Antibody Fv design against elongation factor 1-beta

The target was elongation factor 1-beta from Thermoplasmata, a nucleotide exchange factor in protein synthesis. The sequence used may be a single domain of it.

Target: MAEIYSVYELFPDGDSADVATIAAAVAKAVPAGVEVKKTEVREHVFGLKKVYAEFLLNADDEMIGSKLEDALSGIEGVGSIECVSSTNV

Starting design: VH: DVKLVESGGGLVKLGGSLKLSCAASGFKSKFNLYSWVRQTPEKRLELVATIGMRDGGTYHPDTMKGRFTISRDNAKNTLYLQMSSLKSEDTALYYCARYENYRNLKLAYWGQGTTLTVSS VL: DVVMTQTPLSLPVSLGDPASISCRSSQSLEEDDDDSLFHWYLQKPGQSPKLLIYKASNRASGVPDKFSGSGSGTDFTLKISRVEAEDQGVYFCSQVSDEQLTFGGGTKLEIK

Backbone model:
């Protein structure tokens, strides 16, 4: 089984967004073939917060990366996402 | 049409007080993080204060704490800089600037500035 | 505090020649890599600063491709491939980290 370990950051769409609720929503949002390894709320700058998340992806599906990004971007309150790293494992 | 307009600058004596205003208009983004940035006569840029949107969180560099206070009036879409105990080194052009988003925190929008001159 | 040091402070350039401006931070800006919030601004004479390059290498909207940014860690460079009169002004580097926004001292670019 080909697997990819990916790290994402999720940024709220405004300063009033509930970052803890966004973090809690990650596990429900991921598509089949993705395992959530870690989610946490982290500091950004100026007291702003972001969601840090780690995933294990089944790379037998060539579309799994884009499916994950679509799912994360679709979480209510998320303004943008960034892939921090992506590594074959 | 996005616009930031600073006002309230002028000539103030040493130890005096002054309140600057910045009226923001035309912005559609939910992301409303603003800074006052001043430019000294030597043309250096320095952060004075930053304010977050709905919860009103503020940040003042240590060099500005106790003398300068940033605030906002959401009904007027206006932010303020209250300055007190003014010193000669506070003479500067004060810009209001707005960040574009959380991810890269770039100051994409700047006003034209308002000048503070502190005389002895 | 993170100190940003620009060189040169003054950069006279012949019309049409390339230009290069360096900025060094007192601390690495890539400790976790995703927070490299390093930006370049240009202040033309009589104008407010305007964003030129964000996150070290990304051109802001409307910025011509003759401007390019590069670098990582502590060392960053802005290059202008062919300087024109409209490129004159003061260039500032900046960073945002750990509740700080700090700027370099500026580089004044002039046509000689």
């Amino acid at each position: 089984m080909a697997e990819i370990y990916s790290v994402y950051e999720l940024f709220p769409d405004g300063d009033s967004a509930d970052v803890a609720t966004i973090a809690a929503a990650v596990a429900k949002a991921v598509p089949a073939g993705v395992e959530v390894k870690k989610t946490e709320v982290r500091e950004h700058v100026f007291g702003l917060k972001k969601v840090y998340a780690e995933f294990l992806l089944n790379a037998d599906d060539e579309m799994i990366g884009s499916k994950l990004e679509d799912a994360l971007s679709g979480i209510e309150g998320v303004g943008s996402i960034e892939c921090v790293s992506s590594t074959n494992v | 049409d996005v616009k930031l307009v600073e006002s309230g600058g002028g000539l103030v004596k040493l130890g005096g007080s002054l309140k600057l205003s910045c009226a923001a208009s035309g912005f559609k983004s939910k992301f409303n993080l603003y800074s006052w940035v001043r430019q000294t006569p030597e043309k250096r840029l320095e952060l004075v204060a930053t304010i977050g949107m709905r919860d009103g969180g503020t940040y003042h560099p240590d060099t500005m704490k106790g003398r300068f206070t940033i605030s906002r009036d959401n009904a007027k879409n206006t932010l303020y800089l209250q300055m007190s105990s003014l010193k000669s080194e506070d003479t500067a052009l004060y810009y209001c600037a707005r960040y574009e988003n959380y991810r890269n925190l770039k100051l994409a929008y700047w006003g034209q500035g308002t000048t503070l001159t502190v005389s002895s | 505090d993170v100190v940003m040091t620009q060189t040169p402070l003054s950069l006279p350039v012949s019309l049409g020649d390339p230009a290069s401006i360096s900025c060094r931070s007192s601390q690495s800006l890539e400790e976790d890599d995703d927070d490299s919030l390093f930006h370049w601004y240009l202040q033309k004479p009589g104008q407010s600063p305007k964003l030129l390059i964000y996150k070290a290498s990304n051109r802001a909207s409307g910025v011509p491709d003759k401007f390019s940014g590069s670098g990582s860690g502590t060392d960053f460079t802005l290059k202008i491939s062919r300087v024109e009169a409209e490129d004159q002004g003061v260039y500032f580097c900046s960073q945002v980290s750990d509740e700080q926004l700090t700027f370099g001292g500026g580089t004044k670019l002039e046509i000689k």

H: and L: mark the binder's heavy and light chains, and unprefixed residues belong to the target. Numbering is sequential along each chain. All structures and outcomes here are model predictions, not experimental findings.

The site comprised strands bearing E9, F11, R42, H44, V45, L48, K50, Y52, E82 and V84, with loops at D13 to S16 and F46 to G47. Initially, CDR-H3 lay against F11 and H44, CDR-H1 and CDR-H2 reached D13 and D15, both chains touched F46, and CDR-L1 faced E9 and K50. Each variant was compared with the parent sequence, the best design up to that point.

1. H:Y102Q, H:R103L and L:S97L together were predicted to leave binding about the same. In CDR-H3, glutamine kept the backbone hydrogen bond to H44 but lost tyrosine's bonds to G14 and D15. H:L103 packed against F11 and E82 without arginine's salt bridge, while L:L97 in CDR-L3 made no lasting contact. The parent sequence stayed.

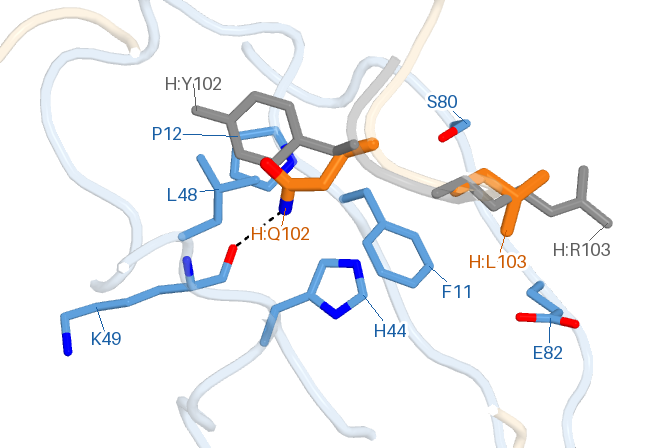
H:Y102Q and H:R103L near F11, H44, L48 and E82, with old side chains gray, new ones orange and target residues blue. These views use one predicted model apiece and draw its polar contacts as dashes; a bond that most other predictions lack is treated as absent in the text.

2. H:L33E, in CDR-H1, was predicted to weaken binding and was dropped. The leucine had only grazed F46 and L48, and the variant could not be placed confidently on the target. A charge beside those hydrophobic residues may be costly, though no reliable contacts were available to confirm this.

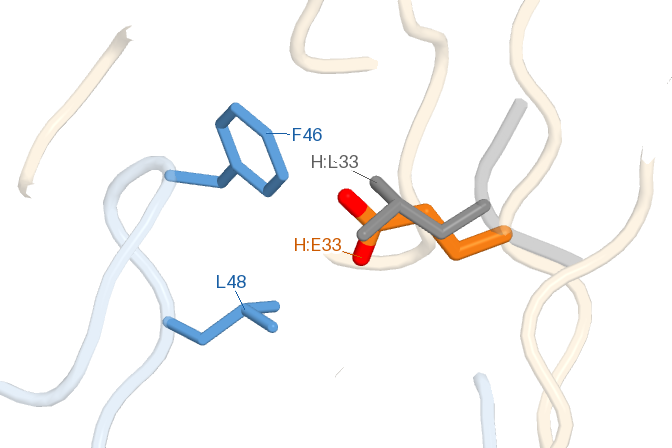
H:L33E beside F46 and L48.

3. With H:T50K and L:L37R, predicted binding hardly changed, so neither was kept. The CDR-H2 lysine retained threonine's packing on F46 and added a hydrogen bond to its backbone. The CDR-L1 arginine lay against V45, where leucine had brushed H44. The pose shifted, however, and lost contacts from H:Y59 and H:L105 may have offset the gains.

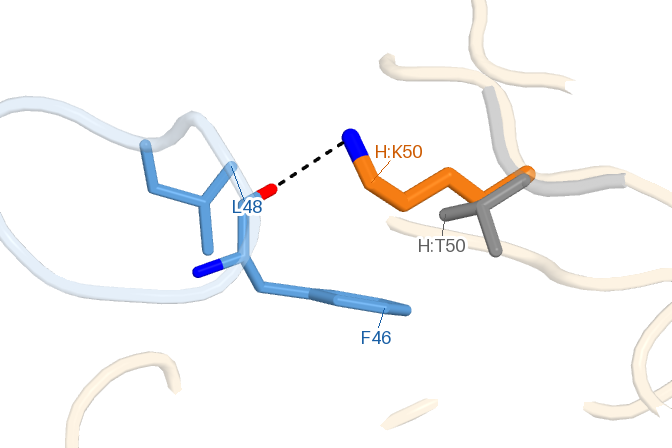
H:T50K near F46 and L48, with the old binder superposed on the new pose.

4. L:D98G was predicted to strengthen binding and entered the parent sequence. In CDR-L3, aspartate had scarcely reached V45, whereas glycine formed a backbone-to-backbone hydrogen bond with F46. Removing the side chain plausibly let the loop settle closer. H:F31 also gained packing on G14 and D15, and H:Y59 on G47, although H:R103 lost its salt bridge to E82.

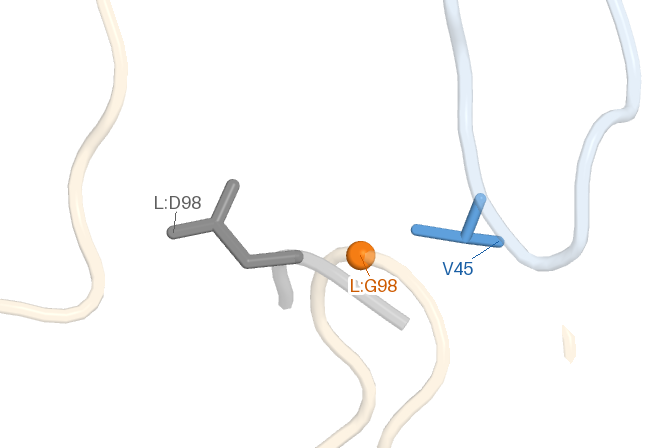
L:D98G beside V45.

5. H:R103L, now alone, made no appreciable difference to predicted binding and was set aside. Arginine had packed on F11 and hydrogen-bonded to the I81 backbone; leucine packed on F11 and E82. Nonpolar contact with F11 apparently sufficed here, even with H:F31 losing its packing.

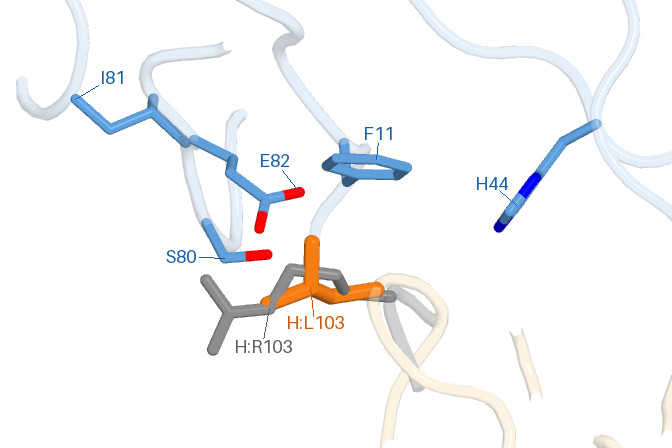
H:R103L near F11, I81 and E82.

6. For H:R54L in CDR-H2, the prediction was essentially unchanged binding, and the parent sequence stood. Both residues hydrogen-bonded to D15 through their backbone, an interaction that needs no particular side chain. Leucine added packing on D15 but offered its carboxylate no polar partner.

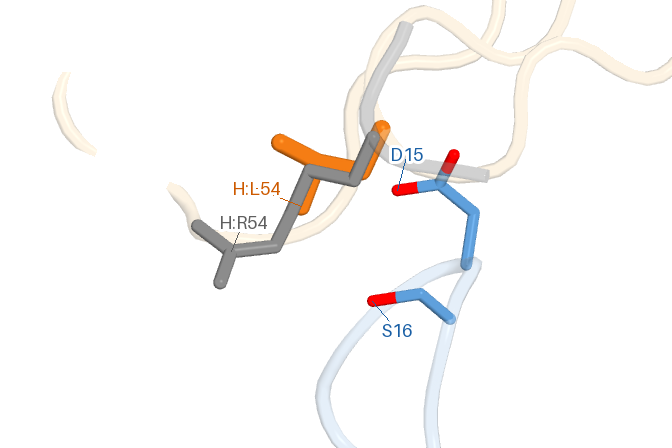
H:R54L beside D15 and S16.

7. L:E99L, in CDR-L3, weakened predicted binding and was discarded. Glutamate and leucine both packed on F46, so the local contacts did not explain the result. The cost may have arisen elsewhere, as H:F31 lost G14 and D15, and H:Y102 lost K49.

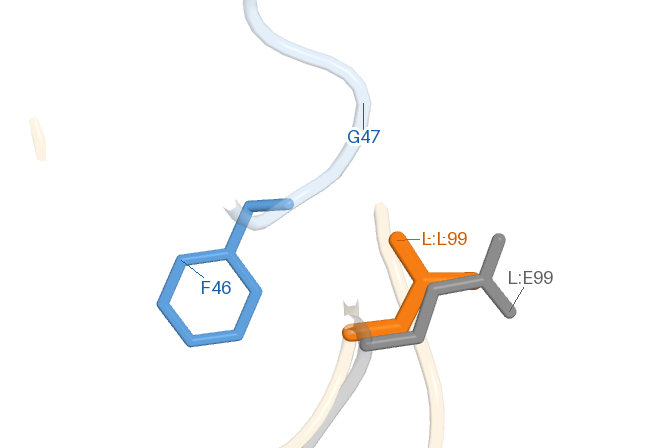
L:E99L near F46 and G47.

8. L:G98S was predicted to weaken binding, so glycine remained. The backbone hydrogen bond with F46 survived, leaving no lost contact to blame. Since both aspartate and serine fared worse than glycine, this position probably benefited from glycine's small size or backbone freedom.

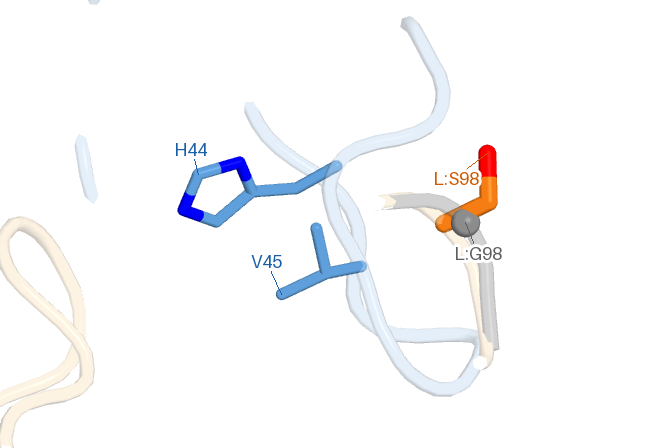
L:G98S beside H44 and V45.

9. Pairing H:F31G with H:R103V left predicted binding near that of the parent sequence, which was retained. Glycine gave up the CDR-H1 ring's packing on G14, D15 and L48, and H:K30 lost its salt bridge to D13. Valine still covered F11, as leucine had. The contacts did not show why these losses cost so little.

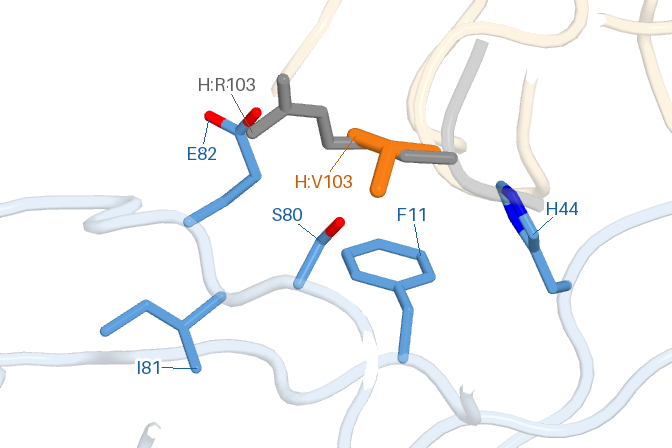
H:R103V near F11, I81 and E82.

10. L:L37I was predicted to be neutral for binding and was not adopted. Leucine had rested on V45, while the beta-branched isoleucine only skimmed H44. L:D35 gained a hydrogen bond to H44 as H:Y59 lost one to the F46 backbone, suggesting a roughly even exchange.

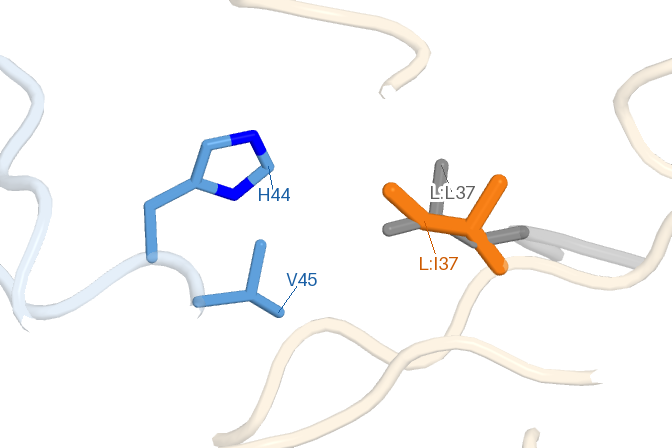
L:L37I near H44 and V45.

11. H:T50P, L:D33E and L:D34Q together had little effect on predicted binding and were not carried forward. Proline lost threonine's contact with F46. In CDR-L1, L:E33 kept the salt bridge to R42 but left Y52, and L:Q34 gave up the bridge to K50. Both aspartates had been close to E9, so reduced repulsion may have balanced these losses.

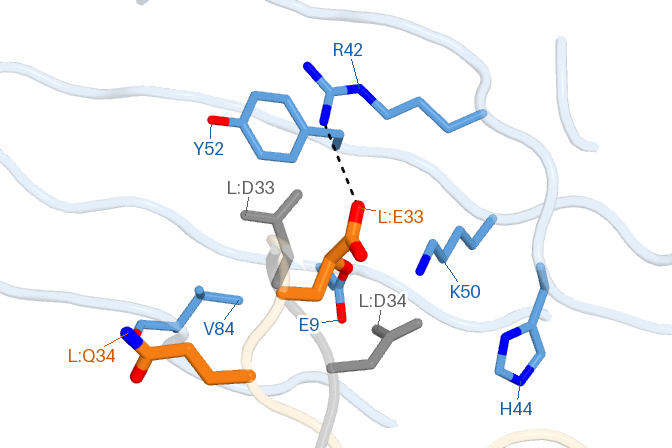
L:D33E and L:D34Q near E9, R42, K50 and Y52.

12. L:D35I neither strengthened nor weakened predicted binding noticeably, and the aspartate stayed. The edit removed a negative charge near E82, but isoleucine made only glancing contact with E9, K50 and E82, probably too little to matter.

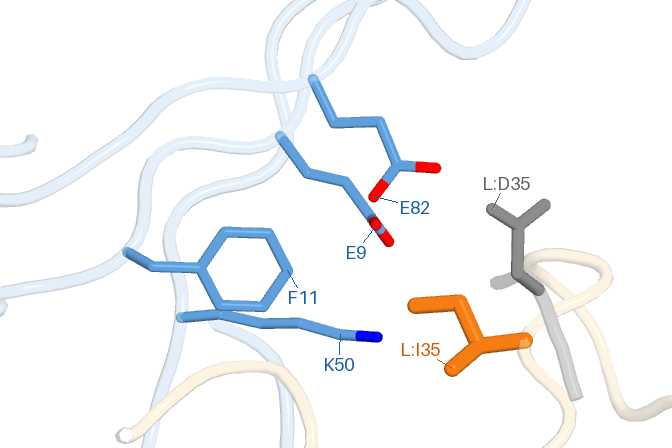
L:D35I near E9, K50 and E82.

13. Reversing that charge with L:D35K also left predicted binding about level, and the parent sequence was unchanged. Lysine could in principle have paired with E82 but found no stable partner. Together with variant 12, this suggested that the repulsion at this position was minor.

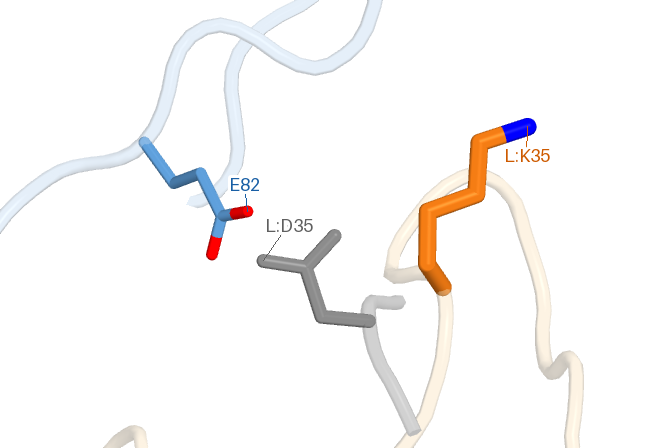
L:D35K near E82.

14. H:L105M with L:D33N was predicted to strengthen binding, and both were carried forward. In CDR-H3, leucine had packed on H44 and V45; the longer, flexible methionine reached the hydrophobic run of V45, F46 and L48. Asparagine removed a charge near E9 but surrendered the R42 salt bridge and Y52 packing, merely brushing V84. Either edit could have supplied the gain.

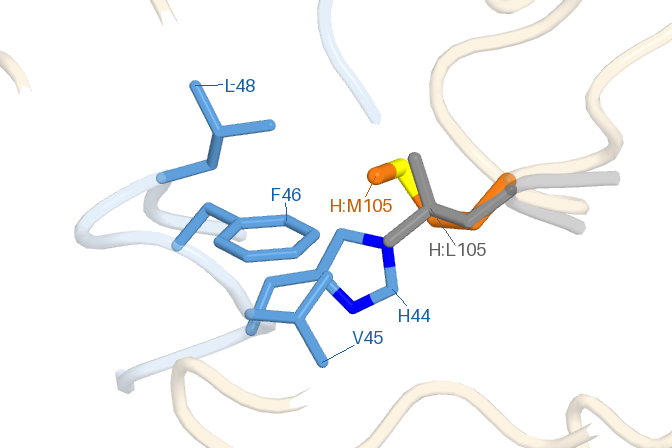
H:L105M near H44, V45, F46 and L48.

15. H:R54S strengthened predicted binding and joined the parent sequence. Arginine had only packed against D15 in this background, whereas serine hydrogen-bonded to it through both backbone and side chain. Given leucine's neutral result earlier, a short hydroxyl donor appeared to suit this aspartate better than a long charged or nonpolar group. L:D32 also gained a salt bridge to R42.

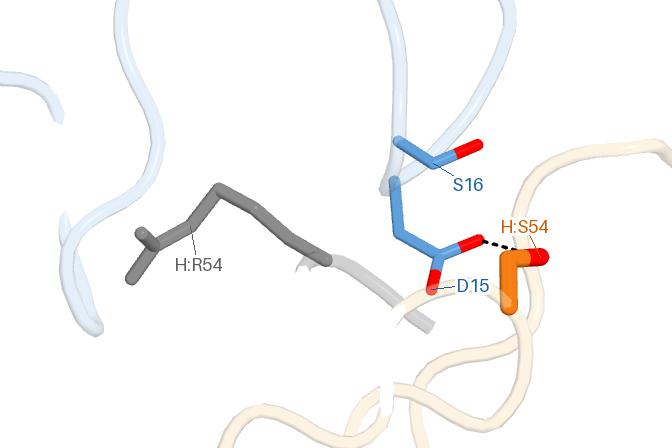
H:R54S beside D15 and S16, with the old binder superposed on the new pose.

16. H:Y99F and H:Y102E together were predicted to weaken binding sharply and were rejected. At H:99, either ring touched F46 only lightly. H:E102 kept F11 and the backbone bond to H44 but lost tyrosine's contacts with P12, G14, L48 and K49, and H:R103 lost its salt bridge to E82. A negative charge on this partly hydrophobic patch, near acidic D13 and D15, was a plausible cause, although neither edit was tested alone.

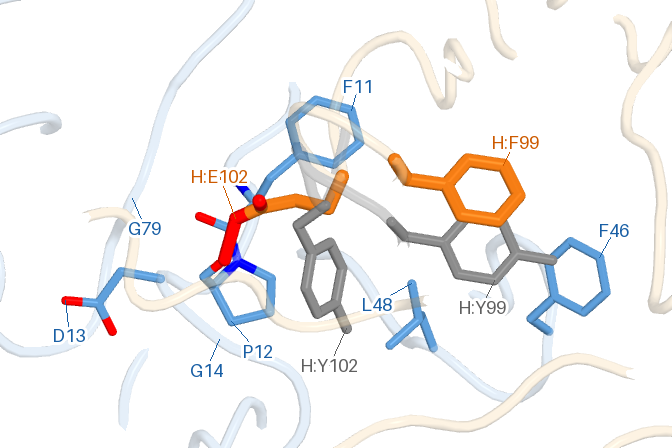
H:Y102E and H:Y99F near F11, P12, G14, F46 and L48.

17. With H:Y102A, L:N33Y and L:D34S, binding was predicted to strengthen, and all were kept. Alanine retained packing on F11 and P12 and the backbone bond to H44, so lost bulk alone was unlikely to explain variant 16. L:Y33 exchanged asparagine's hydrogen bond to E9 for a broader nonpolar contact spanning Y52 and V84. L:S34 hydrogen-bonded to E9, where aspartate had made no lasting contact. H:F31 also gained a backbone bond with D13. The edits' individual shares remained unknown.

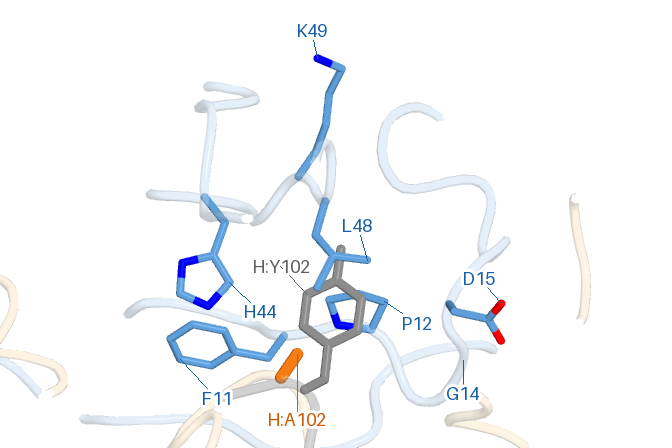
H:Y102A near F11, P12, H44 and L48.

18. The combination of H:S29T and L:L101R was predicted to weaken binding and was not retained. In CDR-H1, threonine lost serine's faint contact with D13. In CDR-L3, arginine grazed F46 as leucine had, but H:L33 lost its packing there. A charge may have disturbed the surroundings of F46, though these small changes did not settle the cause.

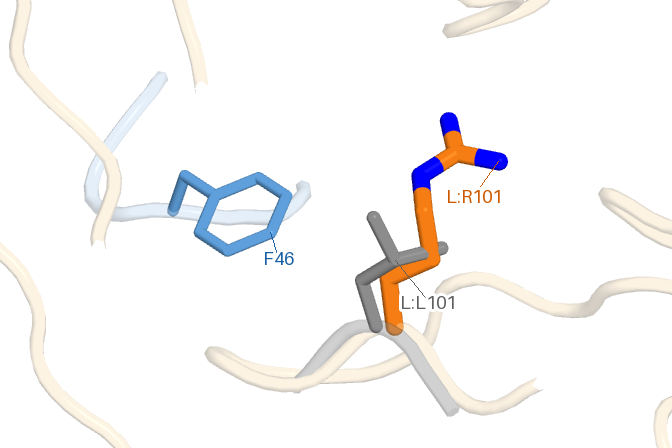
L:L101R near F46.

The best design was variant 17, with a confidently modelled interface and predicted binding far stronger than at the start. Relative to the starting sequence, it carried H:R54S, H:Y102A, H:L105M, L:D33Y, L:D34S and L:D98G.

Final design: VH: DVKLVESGGGLVKLGGSLKLSCAASGFKSKFNLYSWVRQTPEKRLELVATIGMSDGGTYHPDTMKGRFTISRDNAKNTLYLQMSSLKSEDTALYYCARYENARNMKLAYWGQGTTLTVSS VL: DVVMTQTPLSLPVSLGDPASISCRSSQSLEEDYSDSLFHWYLQKPGQSPKLLIYKASNRASGVPDKFSGSGSGTDFTLKISRVEAEDQGVYFCSQVSGEQLTFGGGTKLEIK

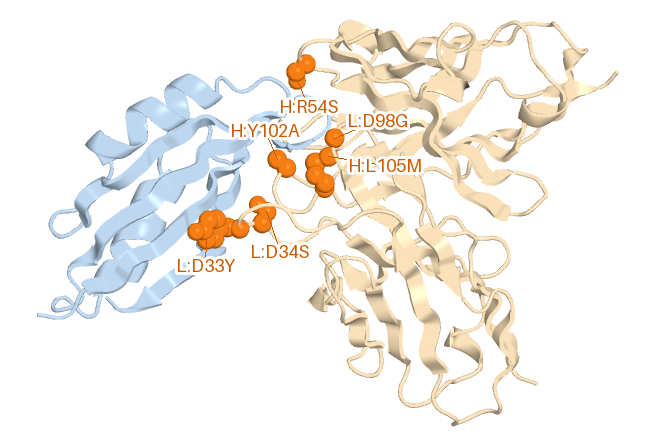
The final complex, with the target pale blue, the binder pale orange and side chains that differ from the start as orange spheres.

The predictions favored enclosing V45, F46 and L48 with largely nonpolar groups, including H:L33, H:Y59, H:Y99, H:M105 and L:V96. Glycine at L:98 was preferred for the backbone bond to F46, and L:E99 outperformed leucine beside the same ring. At F11, alanine sufficed at H:102, whose backbone bonded to H44, while H:103 tolerated arginine, leucine or valine.

Around that core, the predictions favored small hydroxyl donors facing target acids, with H:S54 at D15 and L:S34 at E9, and an aromatic L:33 against Y52 and V84. Salt bridges from H:K30 to D13, L:D32 to R42 and L:K55 to E82 completed the modelled rim. Support for the choices at H:102, H:105, L:33 and L:34 came only from combined edits, and changes at L:35 brought no gain. The predictions argued against glutamate at H:33, aspartate or serine at L:98 and, less certainly, glutamate at H:102 or arginine at L:101.